Tuning a minibinder against a Darwinula stevensoni crystallin domain protein

A loop phenylalanine, with several tyrosines for neighbours, was the most distinctive residue of this site on the beta/gamma crystallin 'Greek key' domain-containing protein from Darwinula stevensoni. The binder was a helical miniprotein of 82 residues. All structures and binding changes here were computed, and none was checked by measurement.

Target sequence, possibly a single domain of the protein: MHLSVVLSLLSVLRGSWAQTQVARIYDLPNQDESGAWSARTGYCADFRNCDRYVADDVVSSASVTGVWIFYSEYFYNYRDVGSVEWVYGDDYRLNLKTVGNQASSLRYAGDSEDWKASTITLYEFYLFAGKEYYESGDSSEVPSEMTTVRSFIVTGQGFWTLYASKNFNGNGICVGAQPGNYAGFAPDLNAFGIDTVRSFRKGCLTKSTVHLDSDRHGVVLKAVE

Starting binder: MSIEEAIEVLETMSQSNGDREAIDQDIRDTFGISLEDGEEIVKQLKSGKINEETLKKAEKAFKKMDEATDGYEERLKKLEEK

Folding the sequences together gives this model.
């Protein structure tokens, strides 16, 4: 057996291993290390507080592993105002467009240690803003603190059945990422004709199936105050 | 920032159900308290019955949040001087 064949096979298998979420953020475009930059593996509710090397409102480019959401307002757009820019991939590089020079907070979605794991994250407001509710399995009741659910993200290639009532009651809708992708985005729940999620299960338990937006990069602008 | 805004932020962060370790670290970075302490502060504030111990924790937490914000402006001034 040739060494080159073994090394090639190991490279392919390495791509299936668990990958920790990380966002490398840069104040210059094109991941230019001559400027300020840092690597983030955790949430940052306020760039003024959590990043000593890359100042607030100056992030120009990034290199991400996992699913990362950049918010124009502090504390994840907690007052349901602000723009959002999201990105996912395996060391996926980009110049941030609109939210890059306005980013004030960021967080990831999904499993911190294996971003391709099958998970769902519900968000209180549109555009992945506000409180989050994250699970890797069934939930018979979304907590009452999540008074609204307006957006969500799924990771992995599995499907989820979402219900508007607790205990899996009512009409369900089956959602998942586009085939061949490990993330799916629903920035506006109303696009599916439902107005809340109060329970959900792993698997596609209805005849209706929706493949979510799985583009590597998304941007949504809101009016500036 | 106002006290009402600080309470709203703490509620948003502490009432989220995500990776509990990530949320705990995020609250410690922002307020200098644990997730558990943050949850208790919000619980007592919402009930309208907050004891003296919890009130002192809340005041220190909100002060830390304000001081971190002020420290950011100082760091920006130093960078601009270079």
């Amino acid at each position: 057996m040739h060494l080159s064949v073994v090394l090639s096979l190991l490279s392919v298998l390495r791509g299936s291993w668990a990958q920790t979420q990380v966002a490398r953020i840069y104040d210059l475009p094109n991941q230019d290390e001559s400027g300020a930059w840092s690597a983030r593996t955790g949430y940052c509710a306020d760039f003024r507080n959590c990043d000593r090397y890359v100042a607030d409102d100056v992030v120009s480019s990034a290199s991400v592993t996992g699913v990362w959401i950049f918010y124009s307002e502090y504390f994840y757009n907690y007052r349901d105002v602000g723009s959002v820019e999201w990105v996912y991939g395996d060391d996926y590089r980009l110049n941030l467009k609109t939210v890059g020079n306005q980013a004030s907070s960021l967080r990831y979605a999904g499993d911190s240690e294996d971003w391709k794991a099958s998970t769902i994250t519900l968000y209180e407001f549109y555009l992945f803003a506000g409180k989050e509710y994250y699970e890797s399995g069934d939930s018979s009741e979304v907590p009452s603190e999540m008074t609204t659910v307006r957006s969500f993200i799924v990771t992995g290639q599995g499907f989820w059945t979402l219900y508007a009532s607790k205990n899996f009651n009512g009409n369900g809708i089956c959602v998942g990422a586009q085939p061949g992708n490990y993330a799916g985005f629903a920035p506006d729940l109303n696009a599916f004709g439902i107005d809340t999620v109060r329970s959900f299960r792993k698997g596609c338990l209805t005849k209706s199936t929706v493949h979510l937006d799985s583009d590597r990069h998304g941007v949504v602008l809101k009016a500036v105050e | 920032m106002s006290i009402e805004e600080a309470i709203e932020v703490l509620e948003t962060m502490s009432q989220s159900n995500g990776d509990r370790e990530a949320i705990d670290q995020d609250i410690r970075d922002t307020f200098g308290i644990s997730l558990e302490d943050g949850e208790e502060i919000v619980k007592q504030l919402k009930s309208g019955k907050i004891n003296e111990e919890t009130l002192k924790k809340a005041e220190k937490a909100f002060k830390k949040m304000d001081e971190a914000t002020d420290g950011y402006e100082e760091r920006l001034k130093k960078l601009e001087e270079k």

Each mutant was made from the best design so far, the incumbent, and compared with it. Mutated positions always belong to the binder.

1. The first mutant changed Q to K at position 15, in helix 1, where the glutamine lay against the target's K131 and E145. With this mutation, the binder was predicted to bind far less tightly. The lysine touched the same residues, so the contacts did not explain the drop, though a positive charge beside K131 may have been unwelcome.

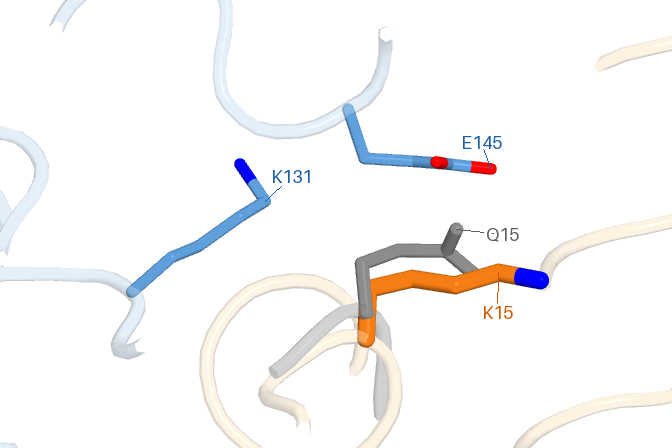
Q to K at position 15 near target K131 and E145, with the old side chain gray, the new one orange and target residues blue. The close-ups each come from a single predicted structure, whose polar contacts are dashed; the discussion ignores those that don't recur across predictions.

2. E to S at position 11 replaced a helix 1 glutamate that formed a salt bridge with target K131. Predicted affinity roughly held, and the starting design stayed. The serine hardly reached K131, and binder K46 now sat near that like charge. The salt bridge therefore seemed dispensable.

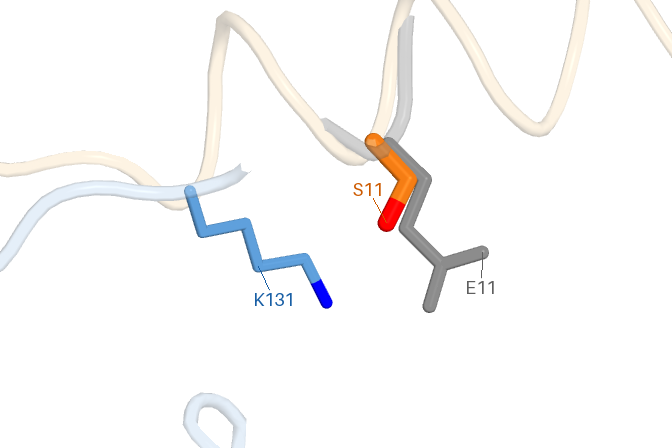
E to S at position 11, with target K131.

3. This mutant combined E to V at position 8 with I to M at position 23. E8, in helix 1, rested on target Y78 and paired with R79, while I23, in helix 2, touched target Y43. Versus the incumbent, it was predicted to be the weaker binder. Both tyrosine contacts survived, but valine could not pair with R79. That was a plausible cause, although neither mutation was tested alone.

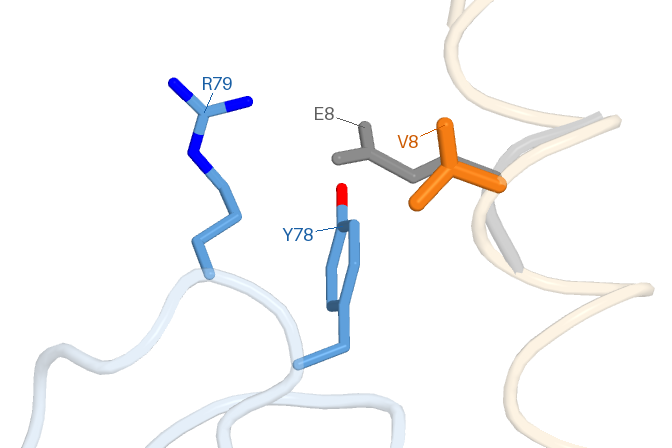
E to V at position 8, with target Y78 and R79.

4. E to Y at position 5 and E to W at position 8 replaced both helix 1 glutamates that formed salt bridges with target R79. By the model's reckoning, this was a far weaker binder than the incumbent. No reliable pose emerged, so I could only infer that the arginine was better served by acids than by bulky rings.

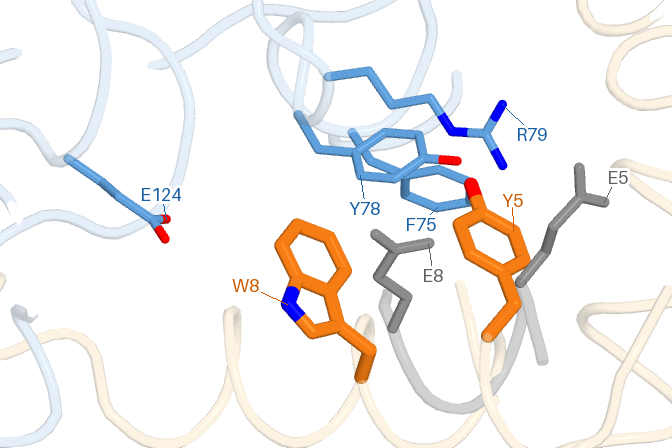
E to Y at position 5 and E to W at position 8, with target F75, Y78, R79 and E124.

5. S to A at position 16 came with A to Y at position 68. The loop serine hydrogen-bonded to the backbone of target E132, and the helix 4 alanine only grazed target R48 and N49. The computed effect was strongly unfavorable for binding. The pose shifted: A16 met target Y43, Y68 hydrogen-bonded to N49, and binder E8 lost target Y78 and R79. Either the missing hydroxyl or the added ring could have displaced the binder.

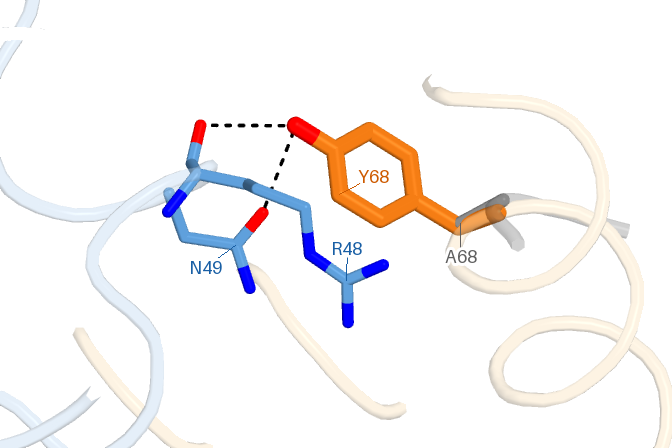
A to Y at position 68, with target R48 and N49 and the old binder overlaid on the new pose.

6. E to T at position 11 and S to T at position 16 altered the partners of target K131 and the E132 backbone, respectively. The prediction placed this mutant far below the incumbent. Both threonines touched those residues without the former polar bonds, and binder N17 lost its backbone hydrogen bonds to target E132 and Y134. Since position 11 had tolerated serine, I suspected that branching at 16 disturbed the loop.

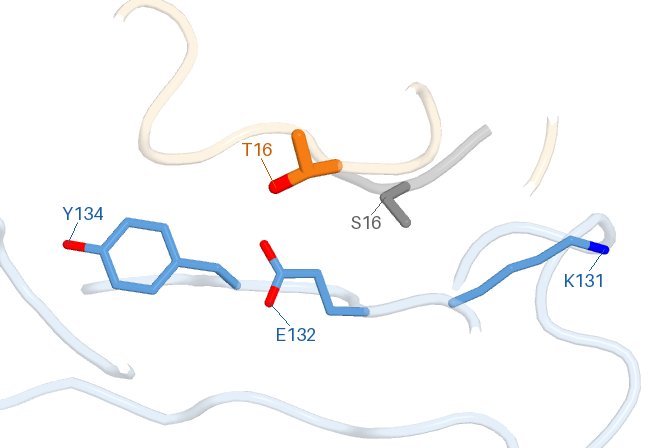
S to T at position 16, with target K131, E132 and Y134.

7. A to S at position 68 added a hydroxyl where helix 4 just brushed target R48 and N49. With it, the modelled binder appeared to bind about as tightly, and the incumbent stayed. The serine hydrogen-bonded to N49, but a bond at the rim may do little more than replace one to water.

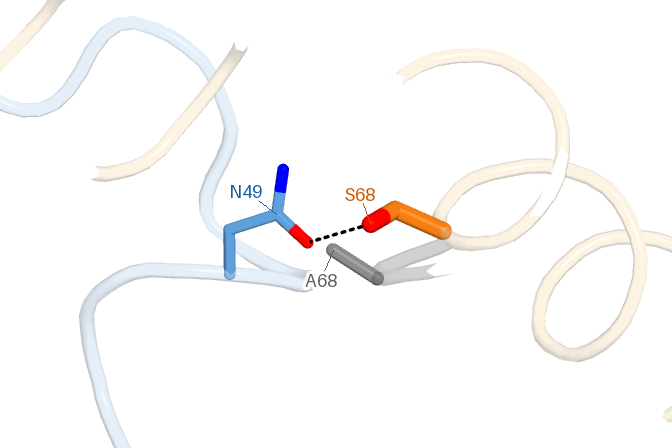
A to S at position 68, with target N49.

8. E to I at position 11 was paired with D to Q at position 19. E11 had bridged to target K131, and the loop aspartate had hydrogen-bonded to target S112. As a result of the pair, predicted affinity decreased. I11 found no stable contact, Q19 leaned on target Y134, and binder T12 lost target Y78 and G130. A loosened helix 1 may have been the cost, with the blame unresolved.

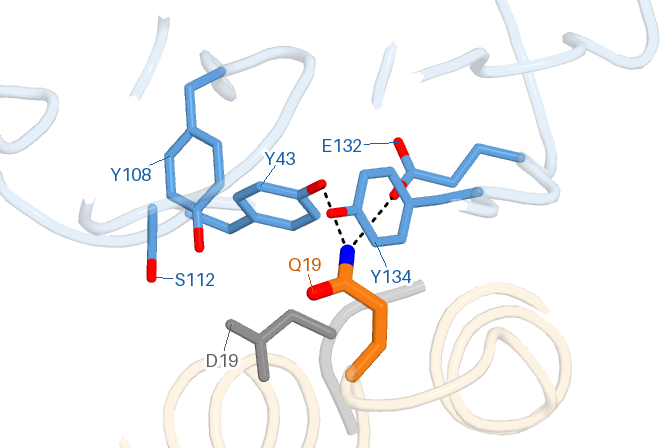
D to Q at position 19, with target Y43, Y108, S112, E132 and Y134.

9. The same partners of target K131 and S112 changed again, with E to F at position 11 and D to E at position 19. Versus the incumbent, this was expected to be much the weaker binder. F11 scarcely met K131. E19 hydrogen-bonded to target Y108 and S112 but approached target D111, so repulsion between acids may have outweighed those bonds. The phenylalanine could also have contributed.

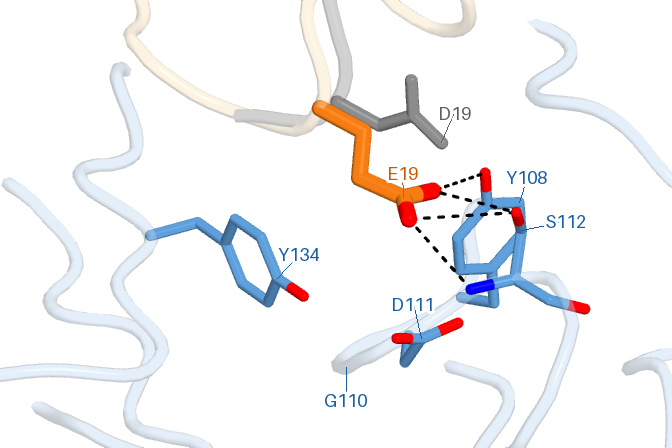
D to E at position 19, with target Y108, G110, D111, S112 and Y134.

10. V to I at position 9 enlarged a helix 1 residue nestled against target F75 and Y78, while E to S at position 11 again replaced the partner of target K131. The model rated this about as good a binder as the incumbent, which was kept. Isoleucine touched the same rings and serine behaved as before, suggesting that the extra methyl group fitted but added little.

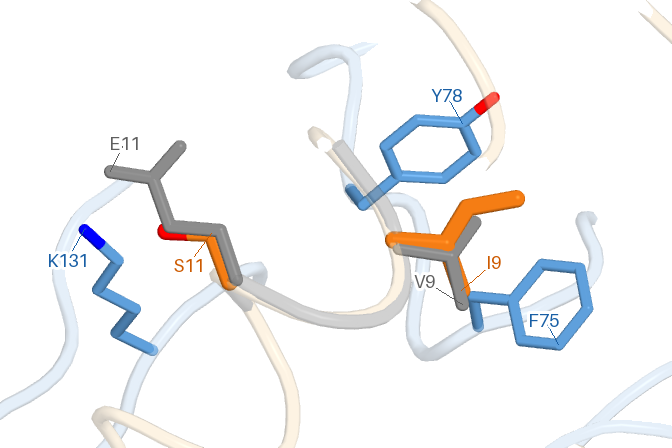
V to I at position 9 and E to S at position 11, with target F75, Y78 and K131.

11. D to F at position 26 replaced a helix 2 aspartate that lay against target Y43 and hydrogen-bonded to Y76 and the backbone of A45. The predicted effect on binding was severely unfavorable. The mutant could not be placed with confidence. Phenylalanine can make neither hydrogen bond, and was perhaps also too large.

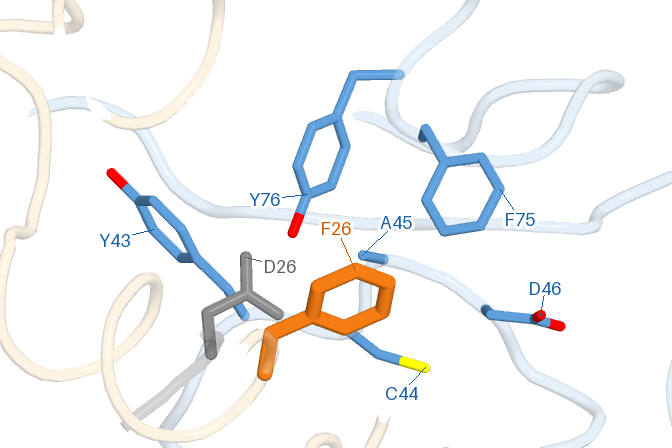
D to F at position 26, overlaid on the earlier pose, with target Y43, C44, A45, D46, F75 and Y76.

12. E to D at position 11 shortened the acid paired with target K131, and M to L at position 65 changed a helix 4 residue touching target F75. The calculation placed this mutant above the incumbent, and both mutations were carried forward. D11 kept the salt bridge and L65 kept the ring contact, while binder K46 came near the like charge of K131. Less flexible side chains may have made the same contacts more cheaply, but neither mutation could be credited alone.

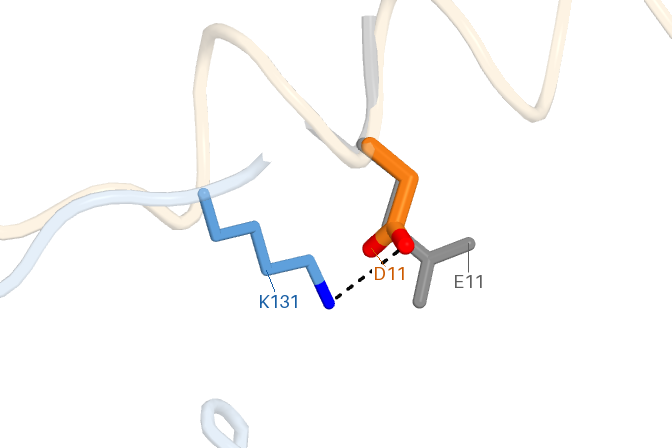
E to D at position 11, with target K131.

13. D to R at position 26 and D to Y at position 29 both fell in helix 2. D26 had hydrogen-bonded to target A45 and Y76, whereas D29 only skimmed target N49. With these mutations, the binder was predicted to bind far less tightly. There was no trustworthy pose, but the earlier phenylalanine result pointed to the loss of D26.

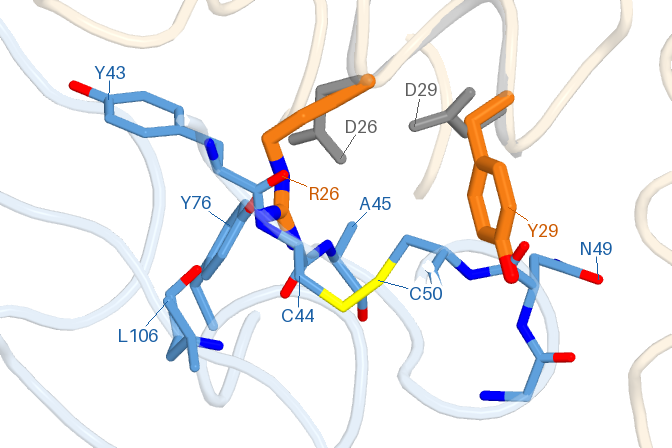
D to R at position 26 and D to Y at position 29, overlaid on the earlier pose, with target residues including Y43, A45, R48, N49 and Y76.

14. D to H at position 19 replaced the loop aspartate, which in this incumbent hydrogen-bonded to target Y108. As a result, predicted affinity increased, and this mutant became the incumbent. The histidine settled against target Y43 and Y134 and hydrogen-bonded to the backbone of G110. A polar ring probably suited these tyrosines, and it avoided placing an acid near target D111.

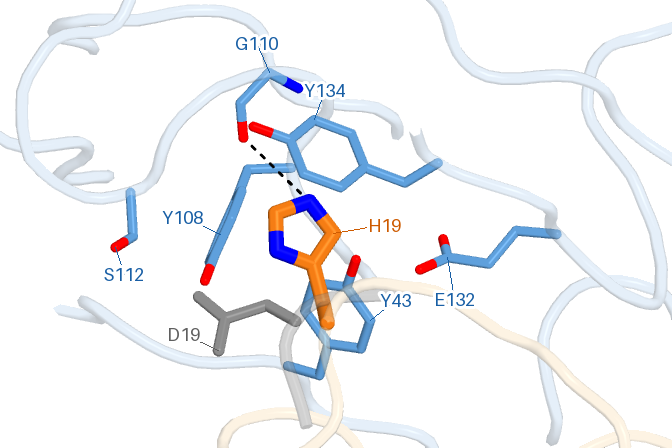
D to H at position 19, with target Y43, Y108, G110, S112, E132 and Y134.

15. D to N at position 26 put a similarly sized amide in place of the carboxylate bonded to target Y76 and the A45 backbone. Versus the incumbent, this was computed to be by far the weaker binder. Asparagine kept the Y76 bond but switched from the backbone of A45 to that of Y43. Binder H19 gained hydrogen bonds, yet S16 and N17 lost theirs to the target backbone. The site apparently needed the carboxylate itself, perhaps to keep the binder aligned.

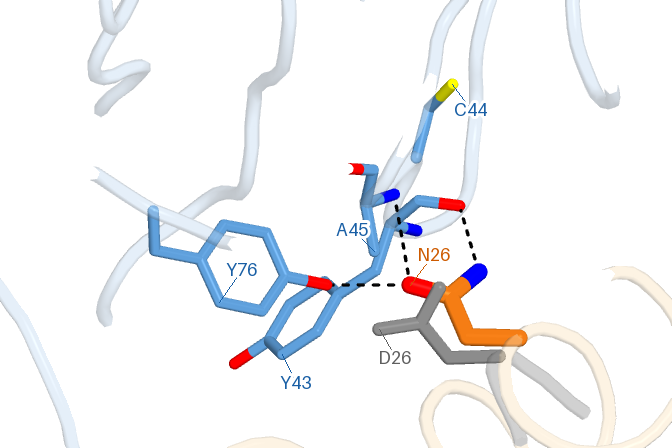
D to N at position 26, with target Y43, C44, A45 and Y76.

16. A to M at position 22 and L to F at position 65 enlarged the helix 2 contact with target Y43 and the helix 4 contact with target F75. By the model's reckoning, this was a weaker binder than the incumbent. M22 additionally reached target G42 and Y108, and F65 stayed on F75, but binder M13 lost target A45 and D26 came off Y43. Extra bulk at either position may have disturbed the existing fit.

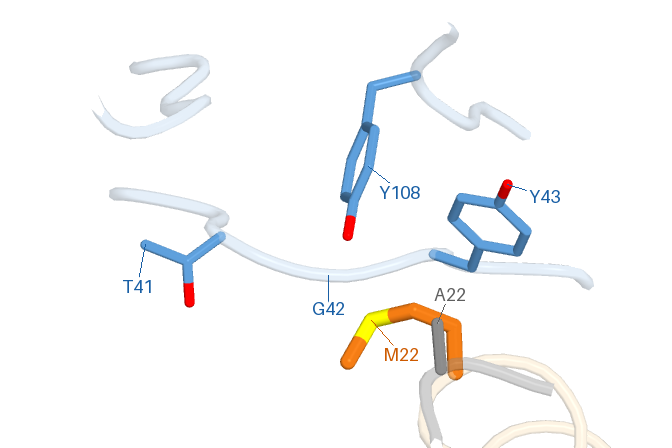
A to M at position 22, with target T41, G42, Y43 and Y108.

The best design overall was mutant 14, carrying E to D at position 11, D to H at position 19 and M to L at position 65. It was predicted to bind far better than the start, with a confidently modelled interface.

Final binder: MSIEEAIEVLDTMSQSNGHREAIDQDIRDTFGISLEDGEEIVKQLKSGKINEETLKKAEKAFKKLDEATDGYEERLKKLEEK

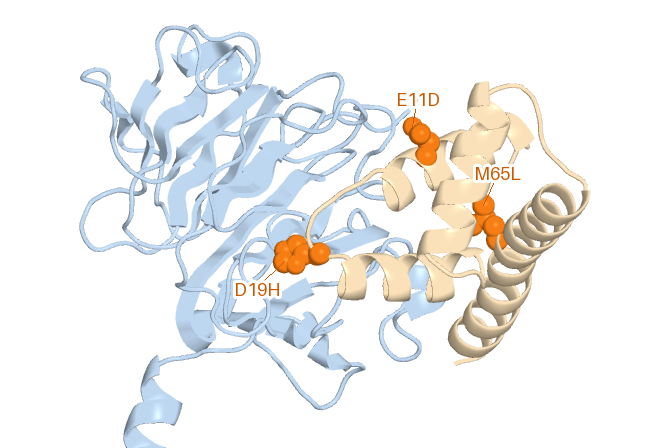
The final complex, with the target pale blue, the binder pale orange and side chains that differ from the start as orange spheres.

For this target, the predictions favored aspartate at binder position 26, bonded to target A45 and Y76; every mutant that replaced it fared far worse. They also favored a loop with serine at 16, the N17 backbone paired with the target strand at E132 and Y134, and histidine at 19 against the tyrosines. Target F75 suited moderately sized aliphatic partners, valine or isoleucine at 9 and leucine at 65, the latter tested only alongside aspartate at 11.

Acids at 5 and 8 appeared worth keeping opposite target R79, as did glutamine at 15, while 11 and 68 tolerated serine. The predictions argued against lysine at 15 and, less certainly because those mutations came in pairs, against threonine or alanine at 16, glutamate at 19, and added bulk that gained contacts at the expense of existing ones.